Biochemist: The target is menaquinone-dependent protoporphyrinogen IX dehydrogenase from Lampropedia aestuarii.

Target sequence: MCTPSPPDATQALTQPPVLLVYASHFGQAKQITLAIAEQLRQQGIAAHCMALPSGQAVQAIAGHWRAVLWIASVRYGRFAKSLAPFIHAQQAAAAQTPWGFASVSLTARKPEKRSPEAHRNTQQFLARLQQQGLQPQWAAVFPGALRYPRYGWLDKHMIGLIMRITGGVTDTRLEVEYTDWDAVRAWASQIAATLQAD

Starting nanobody: EVQLVESGGGVVQPGGSLRLSCAASGSIDYIILMAWYRQAPGKQRELVALIALEDLIDSADSVKGRFTISRVNAKDTVYLQMNSLRPEDTALYYCYMFDDSDDRYGHYWGQGTLVTVSS

This is the structural model for those sequences.
């Protein structure tokens, strides 16, 4: 007479959440991240948002993730210095987990700059990762926002100078939002559809 | 701890050319822009030309078509090619650098190199 099998160790049946990690200098990349998460949730996909850790050793973010999305603003032509190390650490810990990258920049206010291939900073960043064996399944470029009143004195001066060179708004009393929210939601919807097909 | 060293200044006749060089040394993290400024006697320091983010270039209207700024990507060096020089280009020319580090921004000035345009 056989005895019953031992009890199951776990009964969790829900899919793991998508992890969204944002690196935001002035808040717009955070807002874009929250919009992506909301769109995923509306389509039945759990989402967890957090800021890129700072002041800590670079290591994988613990947890079981259905996918990992990195949303990062460009400031002065670069992403946060720790961004690529964190992506490497996360990939090393979970090589089978699909991942995506979206950049947020003022140069993408120009529509011809709104793709990873056309946006130089994004293209260069992803090319360096690809040379190291890391390629995202999803990539996007979103225009950010110009928020002069929120900048400290040095950022206000330097951003104004760069905008003058690139033909943008230089009146430091203004705020201008360039973000195409429909494009942000469409990108999130594309990711949701991909995840749900499997 | 960053130092900027200019060279290439001198005396030249109107219509002549000079090439200024600025080499940056020290603890450099990430150069956002390098620029040339000038200060003529009795005048305020003014921007001559800048290069930002490797390839965004701007210059003062008074030097457009005559002066060209460039940067060698593998070096922390910026150049100013000055052609068709005029007496009003006589000034002390300063190199400027703005960099971004994990801790804070740095901005640095060189000591200047004198350009004299006279017949």
């Amino acid at each position: 007479m056989c005895t019953p099998s031992p009890p199951d160790a776990t009964q969790a049946l829900t899919q793991p959440p998508v992890l969204l990690v944002y690196a935001s200098h002035f808040g717009q990349a955070k807002q874009i991240t929250l919009a992506i998460a909301e769109q995923l949730r509306q389509q039945g996909i759990a989402a967890h948002c957090m800021a890129l850790p700072s002041g800590q050793a670079v290591q994988a973010i613990a947890g079981h993730w259905r996918a990992v999305l990195w949303i990062a603003s460009v400031r002065y032509g670069r992403f946060a210095k720790s961004l690529a190390p964190f992506i490497h650490a996360q990939q090393a810990a979970a090589a089978q987990t699909p991942w995506g990258f979206a950049s947020v920049s003022l140069t993408a206010r120009k529509p011809e700059k709104r793709s990873p291939e056309a946006h130089r900073n994004t293209q260069q960043f992803l090319a360096r990762l690809q040379q190291q064996g890391l390629q995202p399944q999803w990539a996007a470029v979103f225009p950010g926002a110009l928020r002069y009143p929120r900048y400290g004195w040095l950022d206000k001066h330097m951003i104004g100078l760069i905008m003058r060179i690139t033909g943008g708004v230089t009146d430091t009393r203004l705020e201008v939002e360039y973000t195409d929210w429909d494009a942000v939601r469409a990108w999130a919807s594309q990711i949701a559809a991909t995840l749900q097909a499997d | 701890e960053v130092q900027l060293v200019e060279s290439g200044g001198g005396v030249v006749q109107p219509g002549g050319s000079l090439r200024l060089s600025c080499a940056a040394s020290g603890s450099i993290d990430y150069i956002i822009l390098m620029a040339w400024y000038r200060q003529a006697p009795g005048k305020q320091r003014e921007l001559v030309a800048l290069i930002a983010l490797e390839d965004l270039i701007d210059s003062a209207d008074s030097v457009k078509g005559r002066f060209t700024i460039s940067r060698v990507n593998a070096k922390d060096t910026v150049y100013l090619q000055m052609n068709s020089l005029r007496p009003e280009d006589t000034a002390l020319y300063y190199c400027y650098m703005f960099d971004d580090s994990d801790d804070r921004y740095g901005h640095y000035w060189g000591q200047g190199t004198l350009v004299t345009v006279s017949s």

Structural biologist: Every structure and binding outcome here is computed, and none is measured.

Biochemist: Numbering sequentially along each chain, what does L56->F + Y96->M + D102->T do to the nanobody?

Structural biologist: It is predicted to be deleterious, with no reliable binding pose. Originally, L56 in CDR2 rests against the target's helical residues I165 and T166. In CDR3, Y96 grazes target M158 and D102 forms a salt bridge with target K81. Threonine cannot keep that charge pair, and phenylalanine may crowd the helix.

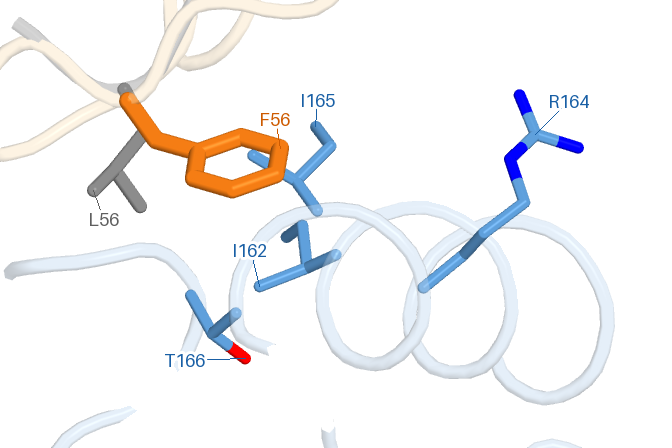
L56->F is overlaid on the earlier pose near I162, R164, I165 and T166, with the old side chain gray, the new orange and target residues blue. Each close-up shows one of several predicted models, with close polar atoms joined by dashes; the discussion ignores those that don't recur across predictions.

Biochemist: What about F98->I + D100->G + Y105->E in CDR3?

Structural biologist: The variant underperforms in silico and cannot be placed confidently. In the starting design, F98 covers target L154 and M158, D100 pairs with target R75, and Y105 hydrogen-bonds to target R75 and D155 while lying against L154. Removing those rings and the aspartate, and putting an acid near D155, could all contribute.

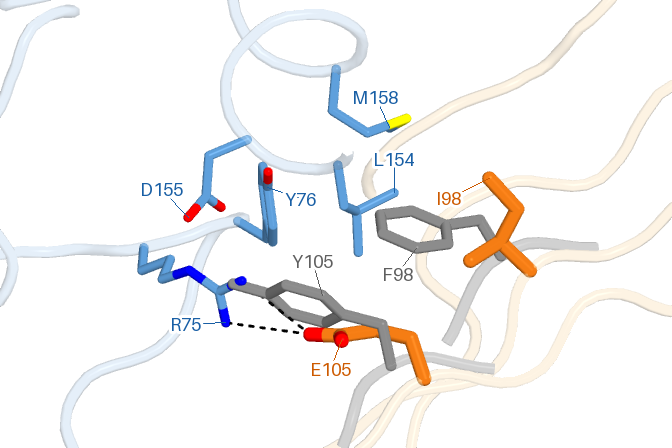
Y105->E and F98->I are shown with target R75, Y76, L154, D155 and M158.

Biochemist: And L56->F + I57->V in CDR2?

Structural biologist: That is inferior by the score, again without a dependable pose. I57 only brushes target I165, so I suspect the bulkier ring at 56, although it isn't tested alone.

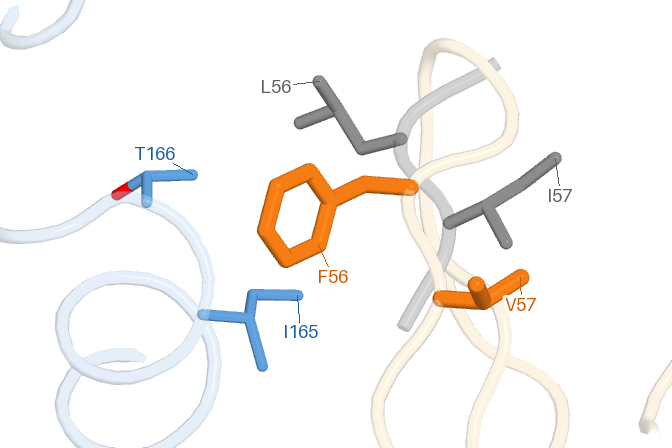
L56->F and I57->V appear beside target I165 and T166.

Biochemist: How does L50->Y + L53->I fare?

Structural biologist: It underperforms in silico, and its placement is uncertain. These CDR2 leucines sit against target L161 and Y76, respectively. Tyrosine adds bulk and a hydroxyl, while isoleucine branches closer to the backbone, so either might spoil the fit.

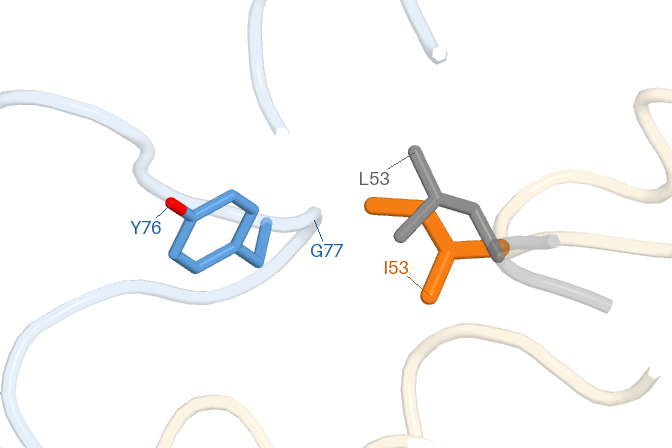
L53->I is superimposed on the earlier pose near target Y76 and G77.

Biochemist: Take L53->N + D58->V.

Structural biologist: The pair is predicted to be deleterious, and no convincing pose emerges. Polar asparagine is probably a poorer partner than leucine for the ring of target Y76. Valine removes the charge of CDR2's D58, which lies against target I165. The starting design remains the current lead.

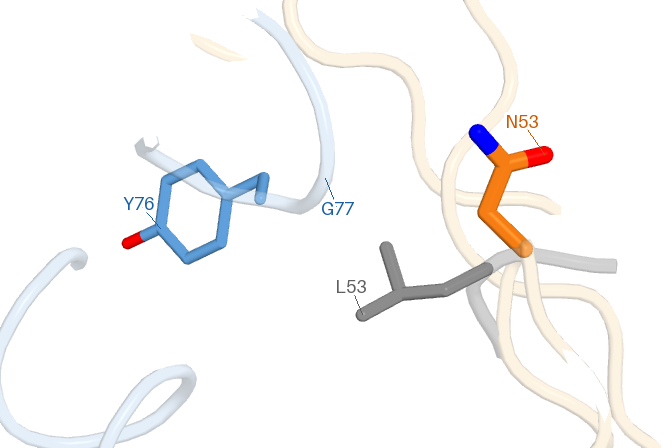
L53->N is laid over the earlier pose beside target Y76 and G77.

Biochemist: What happens with D99->E + H107->N in CDR3?

Structural biologist: It outperforms the start in silico by a wide margin and becomes the current lead. Neither original residue has a steady target contact; afterwards E99 still has none, and N107 just skims target L154. Elsewhere, nanobody D29 gains a salt bridge to target R78, and D100 gains a backbone hydrogen bond to that arginine. The effect may be indirect, through the shape of CDR3.

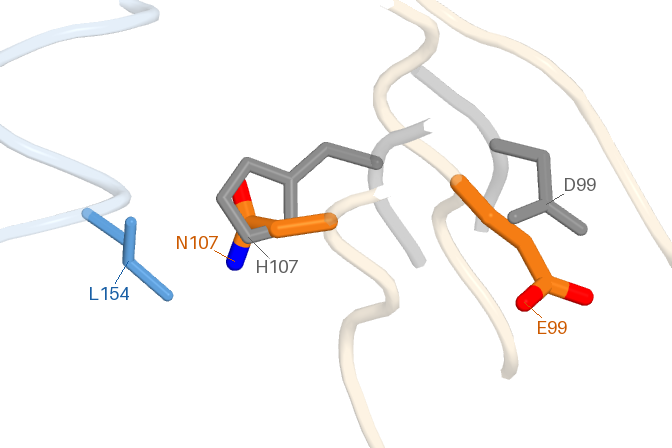
H107->N and D99->E are drawn with target L154.

Biochemist: On that background, what of D102->R + Y105->F?

Structural biologist: It is inferior by the score. D102 lies against target K81, which the like-charged arginine hardly reaches. F105 still contacts target Y76, L154 and D155, and adds R75, but lacks tyrosine's hydrogen bond to D155. Nanobody D100 also loses its R75 salt bridge and Y76 contact, and L56 leaves target I165. Those wider losses may explain the drop.

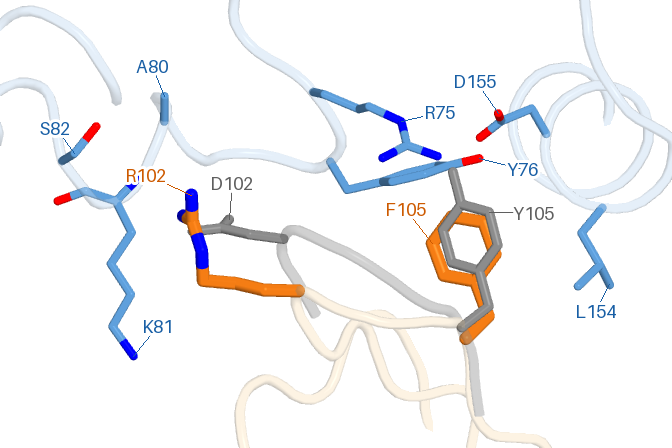
Y105->F and D102->R are shown among target R75, Y76, A80, K81, S82, L154 and D155.

Biochemist: How about I32->A + F98->Y?

Structural biologist: The combination is predicted to be strongly deleterious, leaving no trustworthy pose. In the current lead, I32 in CDR1 leans on target Y76, and F98 on target L154 and M158. Tyrosine retains a ring, whereas alanine gives up most of the side chain, making it the likelier cause.

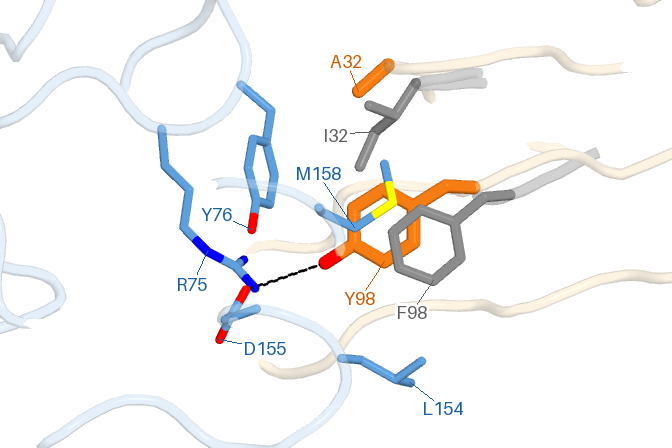
F98->Y and I32->A appear with target R75, Y76, L154, D155 and M158.

Biochemist: And Y30->D + L33->I + L53->V?

Structural biologist: This variant underperforms badly in silico and has no settled pose. Y30 in CDR1 hydrogen-bonds to the backbone of target Y76 and lies against Y76 and R78, while L33 only grazes target M158 and L161. Shortening both Y30 and L53 plausibly strips the cover from Y76.

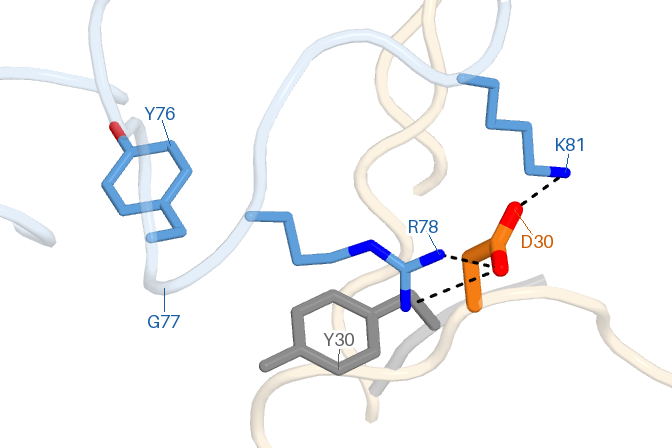
Y30->D is shown near target Y76, G77, R78 and K81.

Biochemist: What does L50->F + D58->Q do?

Structural biologist: It is far inferior by the score, with no credible placement. In the current lead, D58 forms a salt bridge with target R164, which neutral glutamine cannot reproduce. A ring at 50 may also fit poorly against target L161.

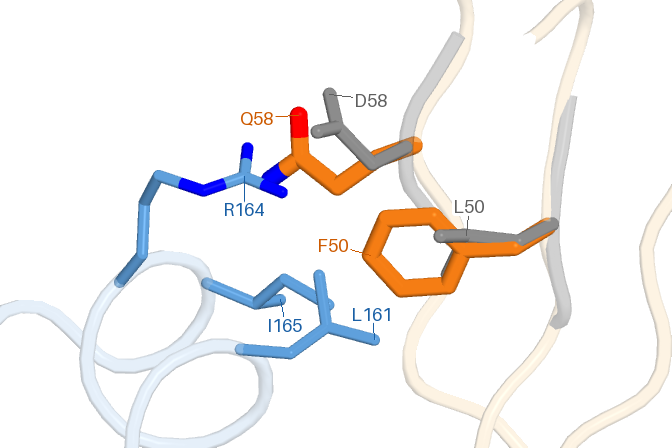
L50->F and D58->Q are overlaid on the earlier pose near target L161, R164 and I165.

Biochemist: Consider L33->K + F98->Y + D102->R.

Structural biologist: Together they are predicted to be beneficial, giving us a new current lead. K33 lies against target M158 and L161 more fully than leucine does, presumably using its long hydrocarbon stem. Y98 keeps the L154 and M158 contacts, and R102 only brushes target K81. Nanobody I32 now reaches target M158 and L56 reaches I162, although Y105 lets go of D155. Better helix coverage may account for the gain, but no single mutation can be credited.

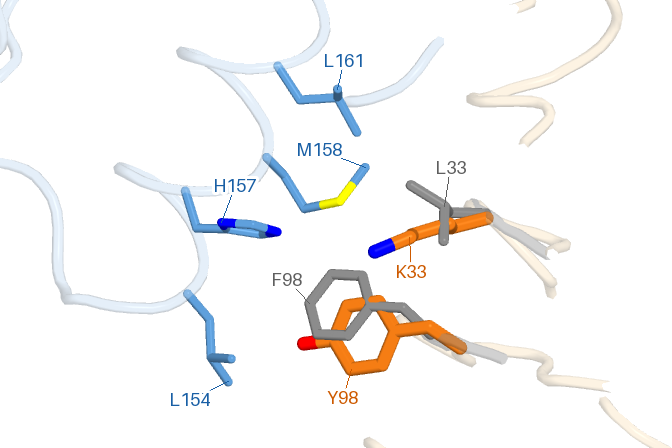
F98->Y and L33->K are drawn with target L154, H157, M158 and L161.

Biochemist: From there, what about K33->L + D58->Y + D100->E?

Structural biologist: It underperforms severely in silico, and the pose becomes unreliable. Restoring leucine may loosen the contact with target M158 and L161, and tyrosine forfeits the salt bridge to target R164. Glutamate keeps D100's charge but may be too long to sit against target Y76 while pairing with R75.

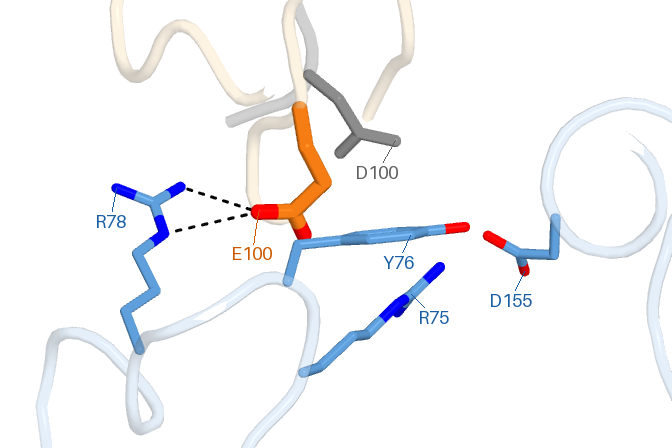
D100->E is shown with target R75, Y76, R78 and D155.

Biochemist: And D29->E + Y98->N?

Structural biologist: That is predicted to be highly deleterious, with no well-defined pose. D29 in CDR1 pairs with target K81, which glutamate could in principle also do. Replacing the ring that covers target L154 and M158 with a small amide seems the greater loss.

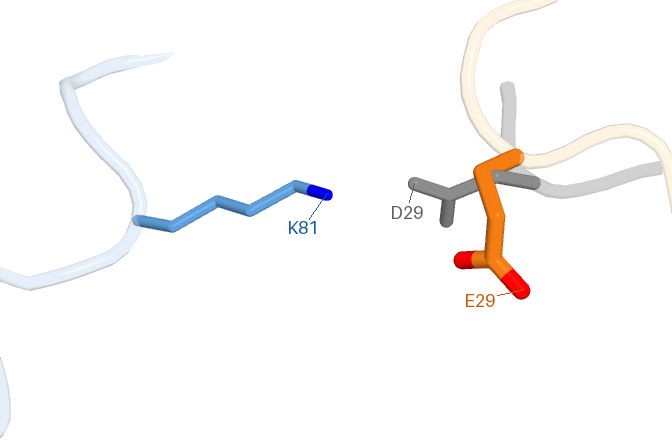
D29->E is superimposed on the earlier pose beside target K81.

Biochemist: How does S101->K + Y105->F in CDR3 compare?

Structural biologist: It is superior by the score and becomes the current lead. Neither serine nor lysine at 101 contacts the target steadily. Y105 by now only skims target R75, whereas F105 settles against Y76, L154 and D155. Nanobody D100 gains a salt bridge to target R78, and R102 lies against R78 despite their like charges. D29 loses target K81, and Y30 loses its hydrogen bond and packing with Y76. Unlike in the earlier Y105->F variant, the hydroxyl has no bond to D155 to lose, which may matter.

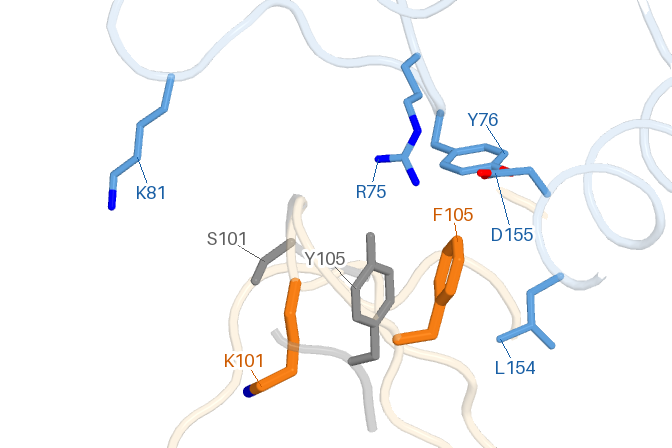
Y105->F and S101->K appear with target R75, Y76, K81, L154 and D155.

Biochemist: What about Y30->L + L56->F?

Structural biologist: It is much inferior by the score and cannot be positioned with confidence. Leucine removes the ring lying against target R78. L56 nestles among target I162, I165 and T166, where phenylalanine may again be too large.

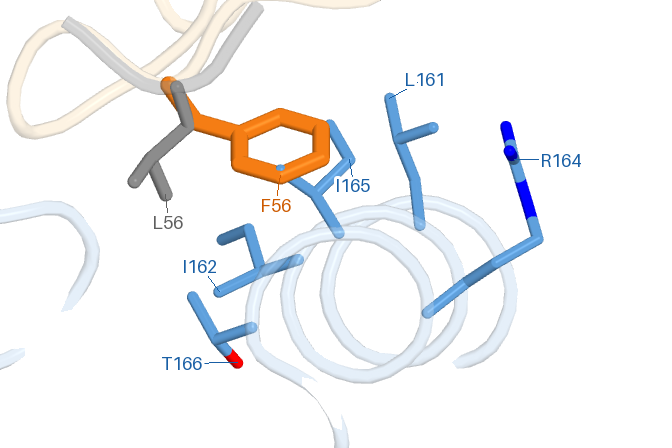
L56->F is laid onto the earlier pose near target L161, I162, R164, I165 and T166.

Biochemist: Which design is best overall?

Structural biologist: The one carrying L33->K + F98->Y + D99->E + S101->K + D102->R + Y105->F + H107->N. It greatly outperforms the start in silico, and its predicted interface is confident.

Final sequence: EVQLVESGGGVVQPGGSLRLSCAASGSIDYIIKMAWYRQAPGKQRELVALIALEDLIDSADSVKGRFTISRVNAKDTVYLQMNSLRPEDTALYYCYMYEDKRDRFGNYWGQGTLVTVSS

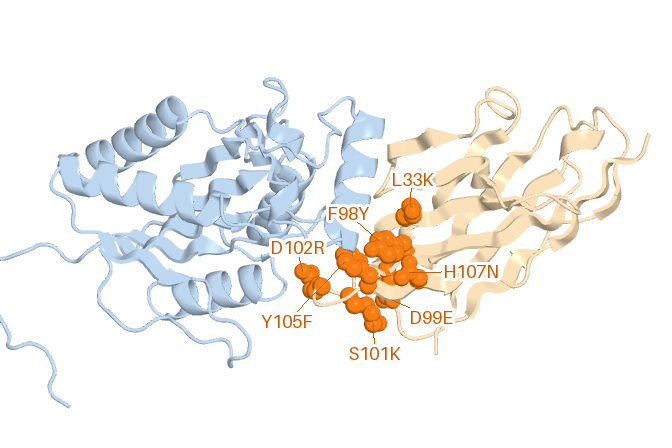
The final complex shows the target in pale blue and the nanobody in pale orange, with side chains that differ from the start as orange spheres.

Biochemist: So what does this target want from a binder?

Structural biologist: The predictions favor hydrophobic cover for its helical patch and Y76, bordered by acids. On the nanobody, that means leucines at 50, 53 and 56 against target L161, I162, I165 and T166; I32, K33 and an aromatic 98 against M158; and a ring at 105 against Y76 and L154, with I32 and L53 also supporting Y76.

They also favor aspartates facing the target's arginines: D29 with R78, D55 with R120, D58 with R164, and D100 with R75 and R78. Nanobody Y30 and R102 add packing against R78, and R102 hydrogen-bonds to the backbone of target F79. CDR3 positions with little direct contact, such as 99 and 107, can matter too.

The predictions argue against rings at 50 or 56, shrinking 30, 32 or 53, losing the ring at 98 or 105, and replacing D58 or D100. Because every variant combines mutations, each of those cautions is an inference.